# A minibinder for a bacterial cupin domain

The target is an (S)-ureidoglycine aminohydrolase cupin domain-containing protein from Gammaproteobacteria.

Target sequence: MSRLNTVVQHPADAPEEGYINPAILLAGNPLLQKWAPDCIADDKIKVGVMGGEPGTNRSIKDGVFEFCYLIEGGIELTEDGCEPKLYHAGDTFYMEPGYKGQWRTIETYKKVYVCVYGLDNPQ

Starting binder, 86 residues: MSEEERQRIIEERFAEFKANGEEARRLDEAIREKLGVSALLFALTPEQEREVAASGDPEARRLLAEYEAANARQAEIRAEIERYQQ

Folding the sequences together gives this model.
Amino acid sequence: MSRLNTVVQHPADAPEEGYINPAILLAGNPLLQKWAPDCIADDKIKVGVMGGEPGTNRSIKDGVFEFCYLIEGGIELTEDGCEPKLYHAGDTFYMEPGYKGQWRTIETYKKVYVCVYGLDNPQ
Amino acid sequence: MSEEERQRIIEERFAEFKANGEEARRLDEAIREKLGVSALLFALTPEQEREVAASGDPEARRLLAEYEAANARQAEIRAEIERYQQ
Repeated sequence: MSRLNTVVQHPADAPEEGYINPAILLAGNPLLQKWAPDCIADDKIKVGVMGGEPGTNRSIKDGVFEFCYLIEGGIELTEDGCEPKLYHAGDTFYMEPGYKGQWRTIETYKKVYVCVYGLDNPQ
Repeated sequence: MSEEERQRIIEERFAEFKANGEEARRLDEAIREKLGVSALLFALTPEQEREVAASGDPEARRLLAEYEAANARQAEIRAEIERYQQ
């Protein structure tokens, strides 16, 4: 049983589709696509691919670290109280536990992500 | 209305949106814990809402009702912000 896994950036299988949670919706009504993630270490780590249509939502990392590689599209991330940052295909970025901000999809995106759960937020 | 006053109102509404959204997210997490699901990014499906509504668990039904009210408030705040930004 191999411990080496390939992340396929453009999976052939059908994604789960759903509209963004209204509790975090700020603009638009983006349809999201999420391919089944690899769940590791009793779901403490998830590695996967997802995408979304244009729209804006709150992004809260409560006890979560998330690293992203943006495969396609364009997004703007704005941490609360901070200047916005623009990312396009090929960019990498991450959000630390305790991050609160906005995720604005400008052009339909697809990303590889790695999430680590069960972390402490900073004080 | 002055531009400064309009901007102040937008900021106040956005602060309310953030606070109410955190409450809505807390309710959502509690509901999803009872359903045994974990995908908070997606809206609850109609099937999931029906499952909670049909449960014999009064706490789950209470949480759903509070969540629906919080989401209705989110939509109202969002619409108000959009009107002031036009």

The site centers on the target's strand from Glu16 to Tyr19 and the following loop, Ile20 to Ala27. A binder loop lies along the strand, near the target's Leu32, Lys34 and Met50. Binder helices 1 and 3 meet the target loop, with helix 1 also reaching the target's Arg58, Ile60 and Gln102. All structures and binding effects here are computed, not measured at the bench. Each mutant is made from, and compared with, the best design so far, called the parent sequence.

Mutant 1. In the binder loop we change alanine 43 to methionine, where the main chain hydrogen-bonds to that of target Tyr19. The mutant is predicted to bind far worse. No reliable complex emerges, but a backbone lying this close to the target may leave little room for a long side chain.

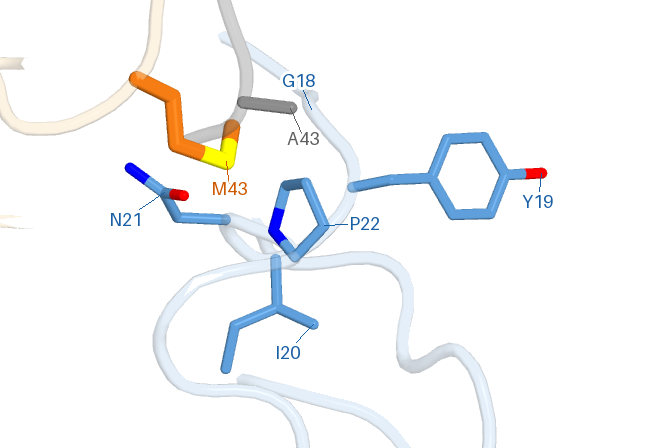
Alanine 43 to methionine, overlaid on the parent's pose near target Tyr19 and Asn21, with the old side chain gray, the new one orange and target residues blue. These views use one predicted model apiece and draw its polar contacts as dashes; the discussion ignores those that don't recur across predictions.

Mutant 2. Changing arginine 78 to leucine replaces a helix 3 residue that rests on target Leu25 and Leu26 and hydrogen-bonds to the Leu25 backbone. The modelled interaction gets much weaker, and the binder's placement becomes uncertain. Leucine lacks arginine's reach and hydrogen-bond donors, which this parent probably needs.

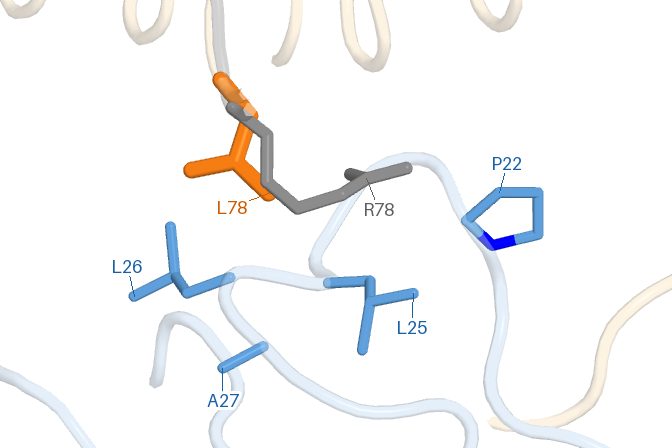
Arginine 78 to leucine, beside target Leu25 and Leu26.

Mutant 3. Next is phenylalanine 42 to alanine, in the loop. The ring covers target Glu16, Glu17, Gly18, Leu32 and Lys34. Its removal is expected to reduce affinity sharply. There is no dependable pose to inspect, though a methyl group would presumably leave this patch uncovered.

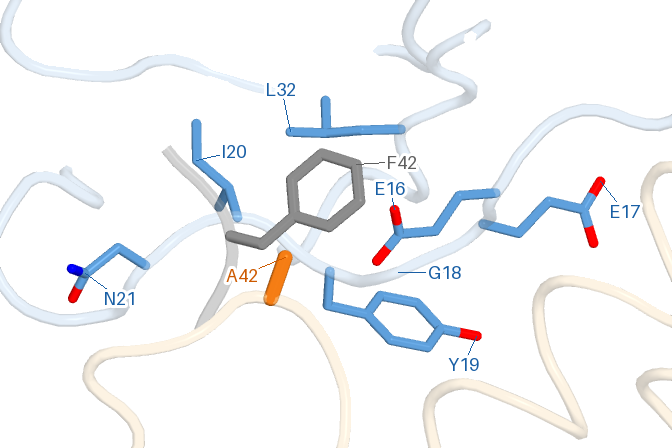
Phenylalanine 42 to alanine, with target Glu16, Gly18 and Leu32.

Mutant 4. This combines arginine 32 to asparagine, leucine 41 to valine and arginine 78 to phenylalanine. Binder Arg32, on helix 1, grazes target Asn21; Leu41 pairs backbones with Asn21 and touches target Ile20, Leu32 and Met50; Arg78 holds target Leu25 and Leu26. The mutant scores far below the parent sequence and cannot be placed reliably. Losing Arg78 is a plausible cause, but the changes cannot be separated.

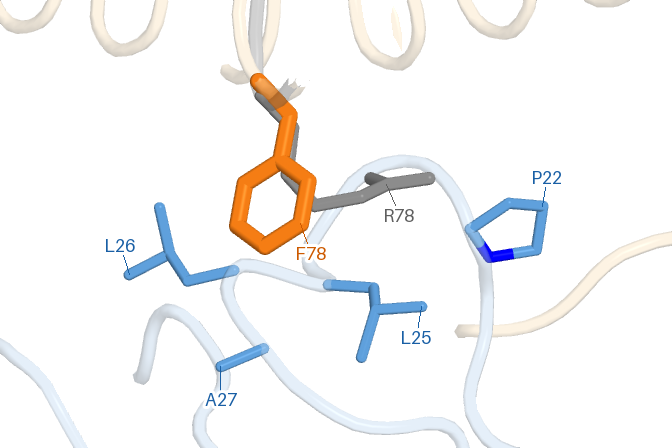
Arginine 78 to phenylalanine, overlaid on the parent's pose near target Leu25 and Leu26.

Mutant 5. On helix 1 we change lysine 18 to aspartate. The lysine forms a salt bridge with target Asp80 while lying against target Arg58. The change is computed to be strongly favorable, and this becomes the parent sequence. Asp18 forms a salt bridge with Arg58 and touches target Ile60. Binder Phe14 now reaches Arg58, and Phe17 settles onto target Ala23 and Ile24. Turning repulsion into attraction at Arg58 probably outweighs the losses, which include the Asp80 bridge and one between binder Glu22 and target Lys100.

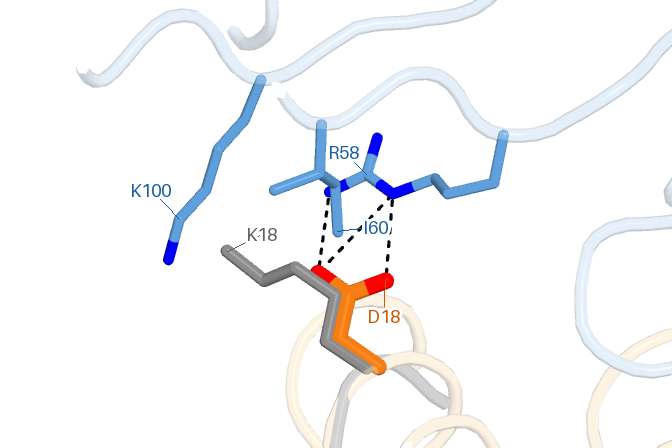
Lysine 18 to aspartate near target Arg58, Ile60 and Lys100, with the old binder overlaid on the new pose.

Mutant 6. Here we change alanine 43 to tyrosine, asparagine 71 to valine and glutamine 74 to methionine. Ala43 and Gln74 hydrogen-bond to the target backbone at Tyr19 and Ala23 respectively, while Asn71 touches target Pro22. Predicted binding is much worse. The new side chains all find contacts along target Asn21 to Ala23, but binder Asp28, Leu40 and Leu41 lose their hydrogen bonds to Asn21, and the Tyr19 pairing disappears. The bulky tyrosine may pry the loop away, although it is not tested alone.

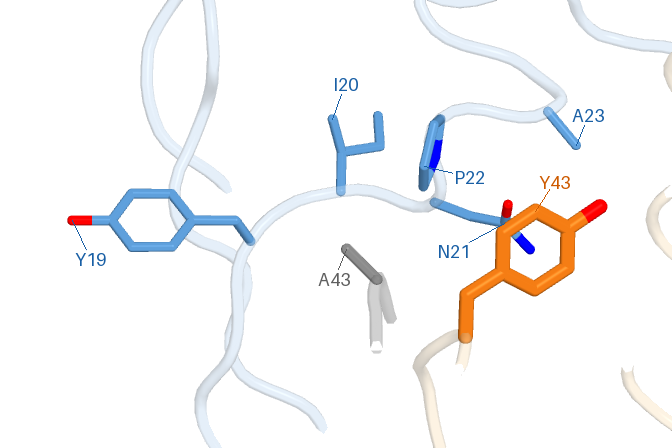
Alanine 43 to tyrosine, beside target Tyr19, Asn21 and Pro22.

Mutant 7. The changes are aspartate 18 to leucine, leucine 41 to arginine and phenylalanine 42 to proline. Asp18 pairs with target Arg58, Leu41 touches target Leu32 and Lys34, and Phe42 covers the strand. The set is computed to be highly unfavorable, with no trustworthy pose. Each could contribute: leucine forfeits the salt bridge, arginine brings positive charge toward Lys34, and proline removes the aromatic ring and constrains the backbone.

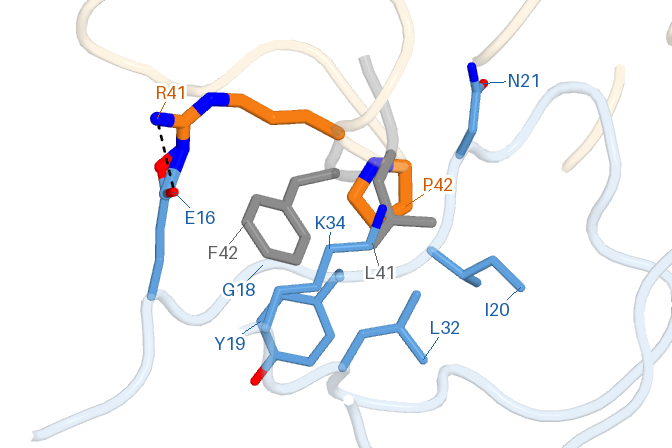
Phenylalanine 42 to proline and leucine 41 to arginine, near target Gly18, Leu32 and Lys34.

Mutant 8. Phenylalanine 14 to tryptophan enlarges a helix 1 ring that sits against target Leu26, Arg58 and Gln102. This is expected to reduce affinity. Trp14 keeps those partners, but binder Phe17 loses target Ala23 and Ile24, and Leu41 loses target Lys34, suggesting that the larger ring shifts the binder's seating.

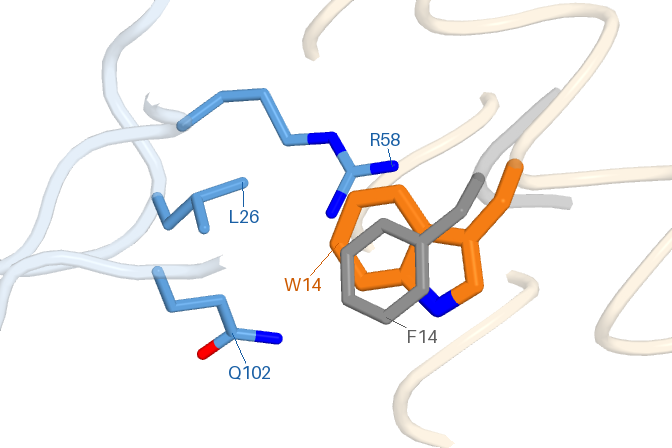
Phenylalanine 14 to tryptophan, among target Leu26, Arg58 and Gln102.

Mutant 9. In the loop we change alanine 39 to asparagine, where the methyl only brushes target Glu16. The modelled interaction gets stronger, and the change is kept. Asn39 hydrogen-bonds to Glu16 with the other contacts unchanged, so the gain likely comes from an amide donor long enough to reach this acidic residue.

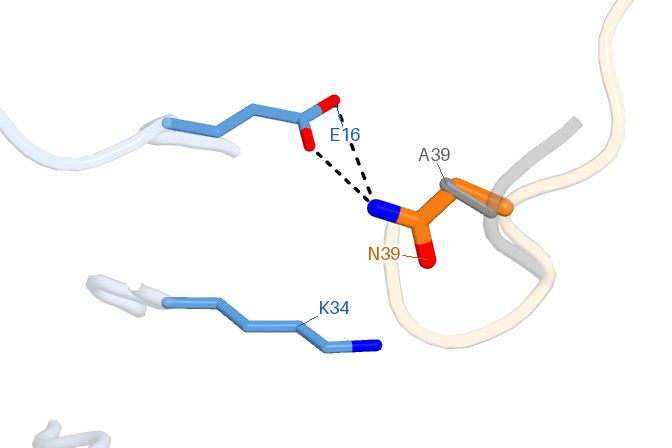
Alanine 39 to asparagine, with target Glu16 and Lys34.

Mutant 10. This joins leucine 41 to threonine, phenylalanine 42 to tryptophan and arginine 78 to leucine. The two loop residues cover the target strand, Leu32 and Lys34, while Arg78 bonds to the target backbone at Pro22 and Leu25. The mutant scores far below its parent. Thr41 hydrogen-bonds to target Lys34 and Trp42 to target Glu16, but Leu78 retains only target Leu26. The new bonds apparently cannot repay what is lost, perhaps chiefly at position 78.

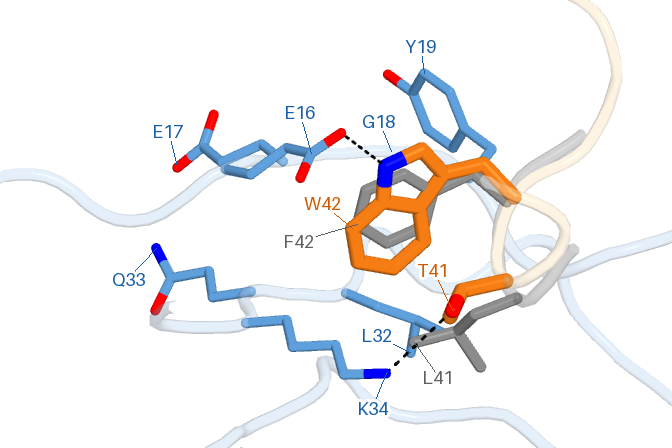
Phenylalanine 42 to tryptophan and leucine 41 to threonine, near target Glu16, Leu32 and Lys34.

Mutant 11. Arginine 78 to isoleucine, made alone, replaces that same link to target Pro22, Leu25 and Leu26. The mutant is predicted to bind worse. Ile78 touches only Leu26, and helix 1 loses contact with target Gln102 and Ala23. A branched hydrocarbon seems a poor substitute for a guanidinium group among backbone carbonyls.

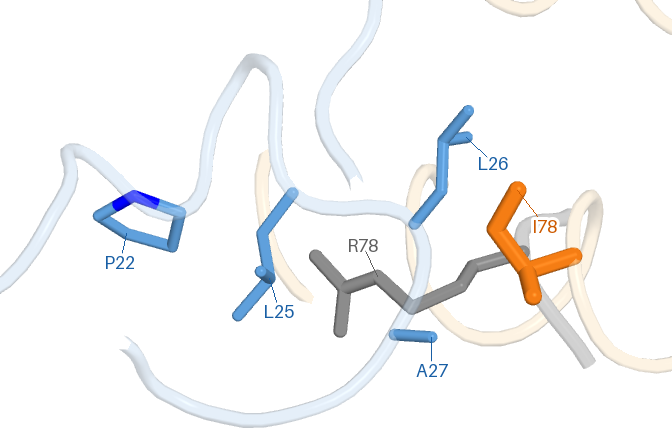
Arginine 78 to isoleucine, beside target Pro22, Leu25 and Leu26.

Mutant 12. We change phenylalanine 14 to methionine, at the contact with target Leu26, Arg58 and Gln102. Predicted affinity is about the same, and the parent sequence stays. Met14 keeps Leu26 and Arg58 but not Gln102, so a flexible hydrophobic chain appears sufficient here.

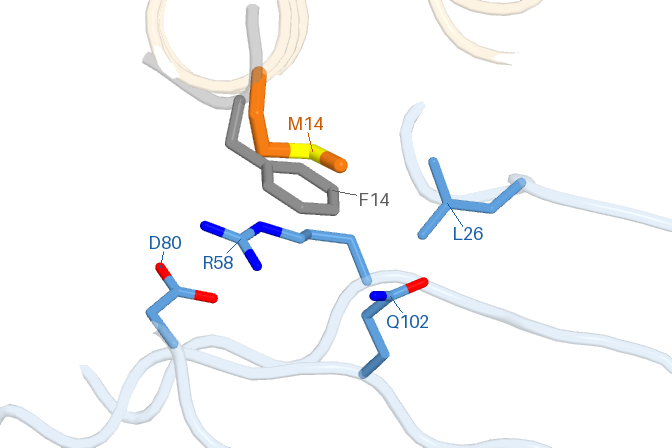
Phenylalanine 14 to methionine, with target Leu26, Arg58 and Gln102.

Mutant 13. The changes are phenylalanine 42 to isoleucine, tyrosine 67 to methionine and glutamine 74 to valine. Phe42 covers the strand, Tyr67 on helix 3 skims target Asn21 and Pro22, and Gln74 bonds to the backbone of target Ala23. The mutant scores level with its parent and is not kept. Ile42 retains the ring's partners, Met67 makes no lasting contact, and Val74 rests on Ala23. Hydrophobic bulk may matter more than aromaticity at position 42.

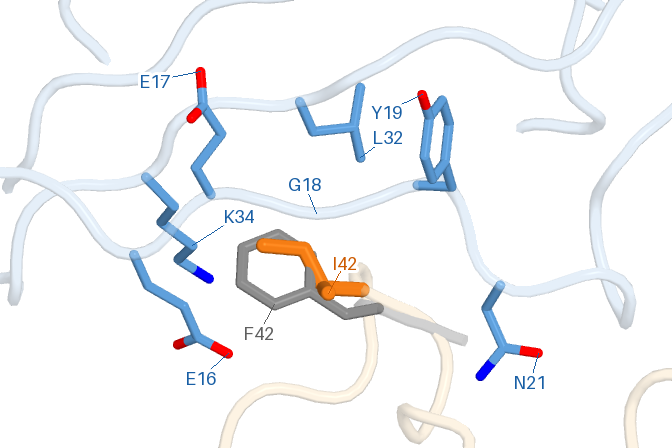
Phenylalanine 42 to isoleucine, over target Glu16, Glu17, Gly18 and Leu32.

Mutant 14. Phenylalanine 42 to alanine returns, now in a parent carrying Asp18 and Asn39, where the ring covers target Glu16 to Gly18 and Leu32. The change is computed to be unfavorable. Ala42 reaches only Gly18, and hydrogen bonds vanish between binder Asn39 and target Glu16, Leu40 and target Asn21, and Arg78 and target Pro22. A large side chain here probably positions the whole loop.

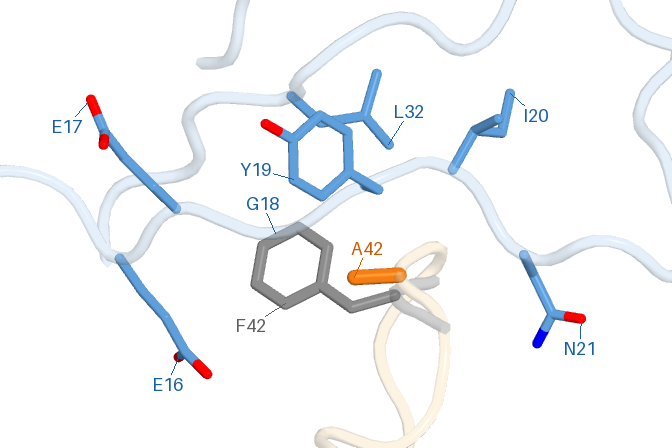
Phenylalanine 42 to alanine, near target Glu16, Gly18 and Asn21.

Mutant 15. We combine phenylalanine 14 to methionine, arginine 25 to methionine and tyrosine 67 to leucine. Phe14 touches target Leu26, Arg58 and Gln102; Arg25, on helix 1, has no stable partner; Tyr67 grazes target Asn21 and Pro22. The combination is expected to enhance affinity, and all three are carried forward. Met14 holds Leu26 and Arg58, Met25 lies against target Asn21 and Ala23, and Leu67 has no persistent contact. Since Met14 alone is neutral, the new packing by Met25 is an attractive explanation, but Leu67 may contribute.

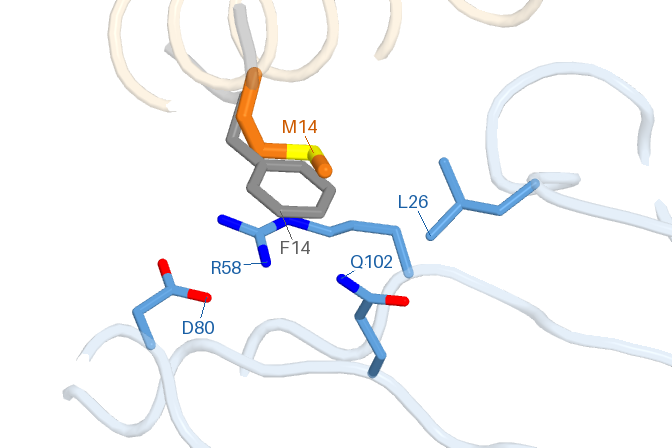
Phenylalanine 14 to methionine, beside target Leu26 and Arg58.

Mutant 16. This carries leucine 40 to glycine, leucine 41 to aspartate and arginine 78 to alanine. Both leucines bond to target Asn21 through their backbones, Leu41 also touches target Leu32 and Met50, and Arg78 holds target Leu25 and Leu26. The modelled interaction is essentially unchanged, so the parent stands. The Asn21 bonds survive, Asp41 forms a salt bridge with target Lys34, and Ala78 keeps only Leu26. Binder Phe17, Ala24 and Ala43 gain contacts on the target loop, which may offset the missing arginine.

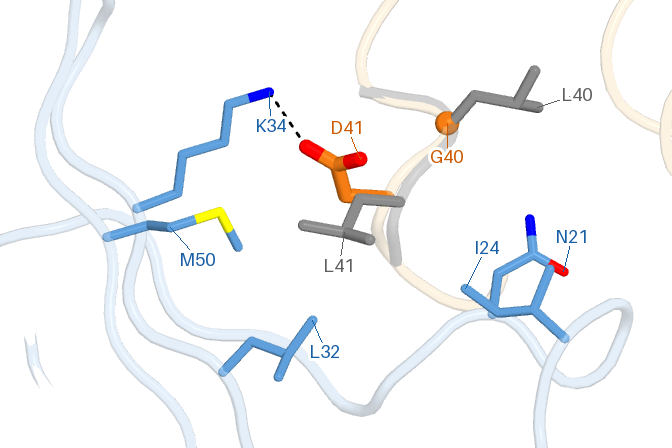
Leucine 41 to aspartate and leucine 40 to glycine, near target Asn21, Leu32 and Lys34.

Mutant 17. We change phenylalanine 17 to isoleucine, phenylalanine 42 to tyrosine and arginine 78 to tryptophan. Phe17 sits among target Ile24, Leu26 and Arg58, Phe42 on the strand, and Arg78 on target Leu25 and Leu26. The mutant is predicted to bind far worse. Tyr42 and Trp78 hydrogen-bond to the target backbone at Glu16 and Leu26 respectively, yet Ile17 scarcely reaches Leu26 and binder Met14 loses it. Disruption of this hydrophobic cluster is a likely cause, though no change is isolated.

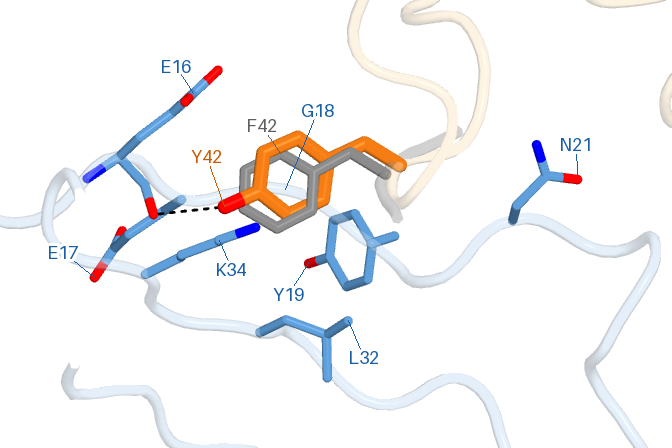
Phenylalanine 42 to tyrosine, with target Glu16, Gly18 and Leu32.

Mutant 18. Leucine 41 to aspartate, on its own, replaces the side chain touching target Leu32 and Met50. The change is computed to be roughly neutral and is not adopted. Asp41 keeps the backbone pairing with target Asn21 and forms a salt bridge with target Lys34, apparently an even trade for the hydrophobic contact.

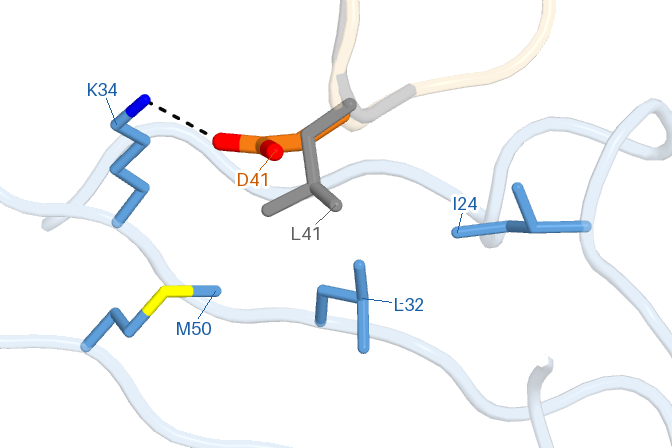
Leucine 41 to aspartate, among target Leu32, Lys34 and Met50.

The best design is mutant 15, which is predicted to bind far better than the start and differs from it by Met14, Asp18, Met25, Asn39 and Leu67.

Final sequence: MSEEERQRIIEERMAEFDANGEEAMRLDEAIREKLGVSNLLFALTPEQEREVAASGDPEARRLLAELEAANARQAEIRAEIERYQQ

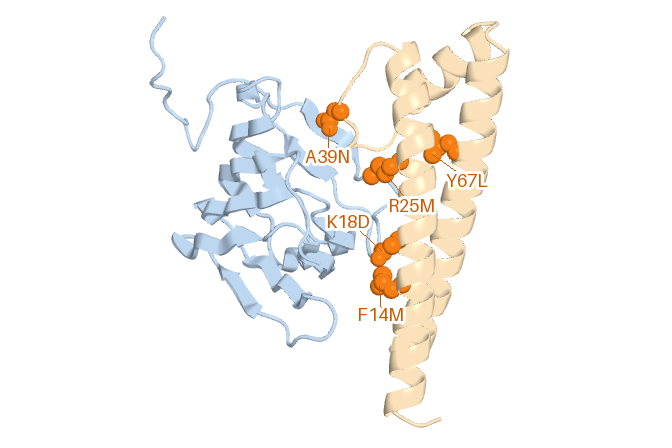
The whole final complex, with the target pale blue, the binder pale orange and side chains that differ from the start as orange spheres.

On binder helix 1, the predictions most clearly favor aspartate over lysine at position 18, facing target Arg58. Beside it they favor a hydrophobic cluster around target Leu26, built from Phe17 and either phenylalanine or methionine at 14, where tryptophan seems too large. Methionine at 25 and leucine at 67 are supported only in combination.

In the binder loop, the predictions favor intact backbone bonds to target Tyr19 and Asn21, an asparagine at 39 for target Glu16, and a substantial hydrophobic residue at 42. Position 41 accepts leucine for packing or aspartate for target Lys34. Avoid alanine at 42 and bulky residues at 43.

On helix 3, the predictions favor arginine at 78, bonded to the target loop's backbone, over leucine or isoleucine; its loss is tolerated only as alanine alongside other changes. Throughout, new contacts seem to help most when the backbone pairing and the packing around target Leu26 are preserved.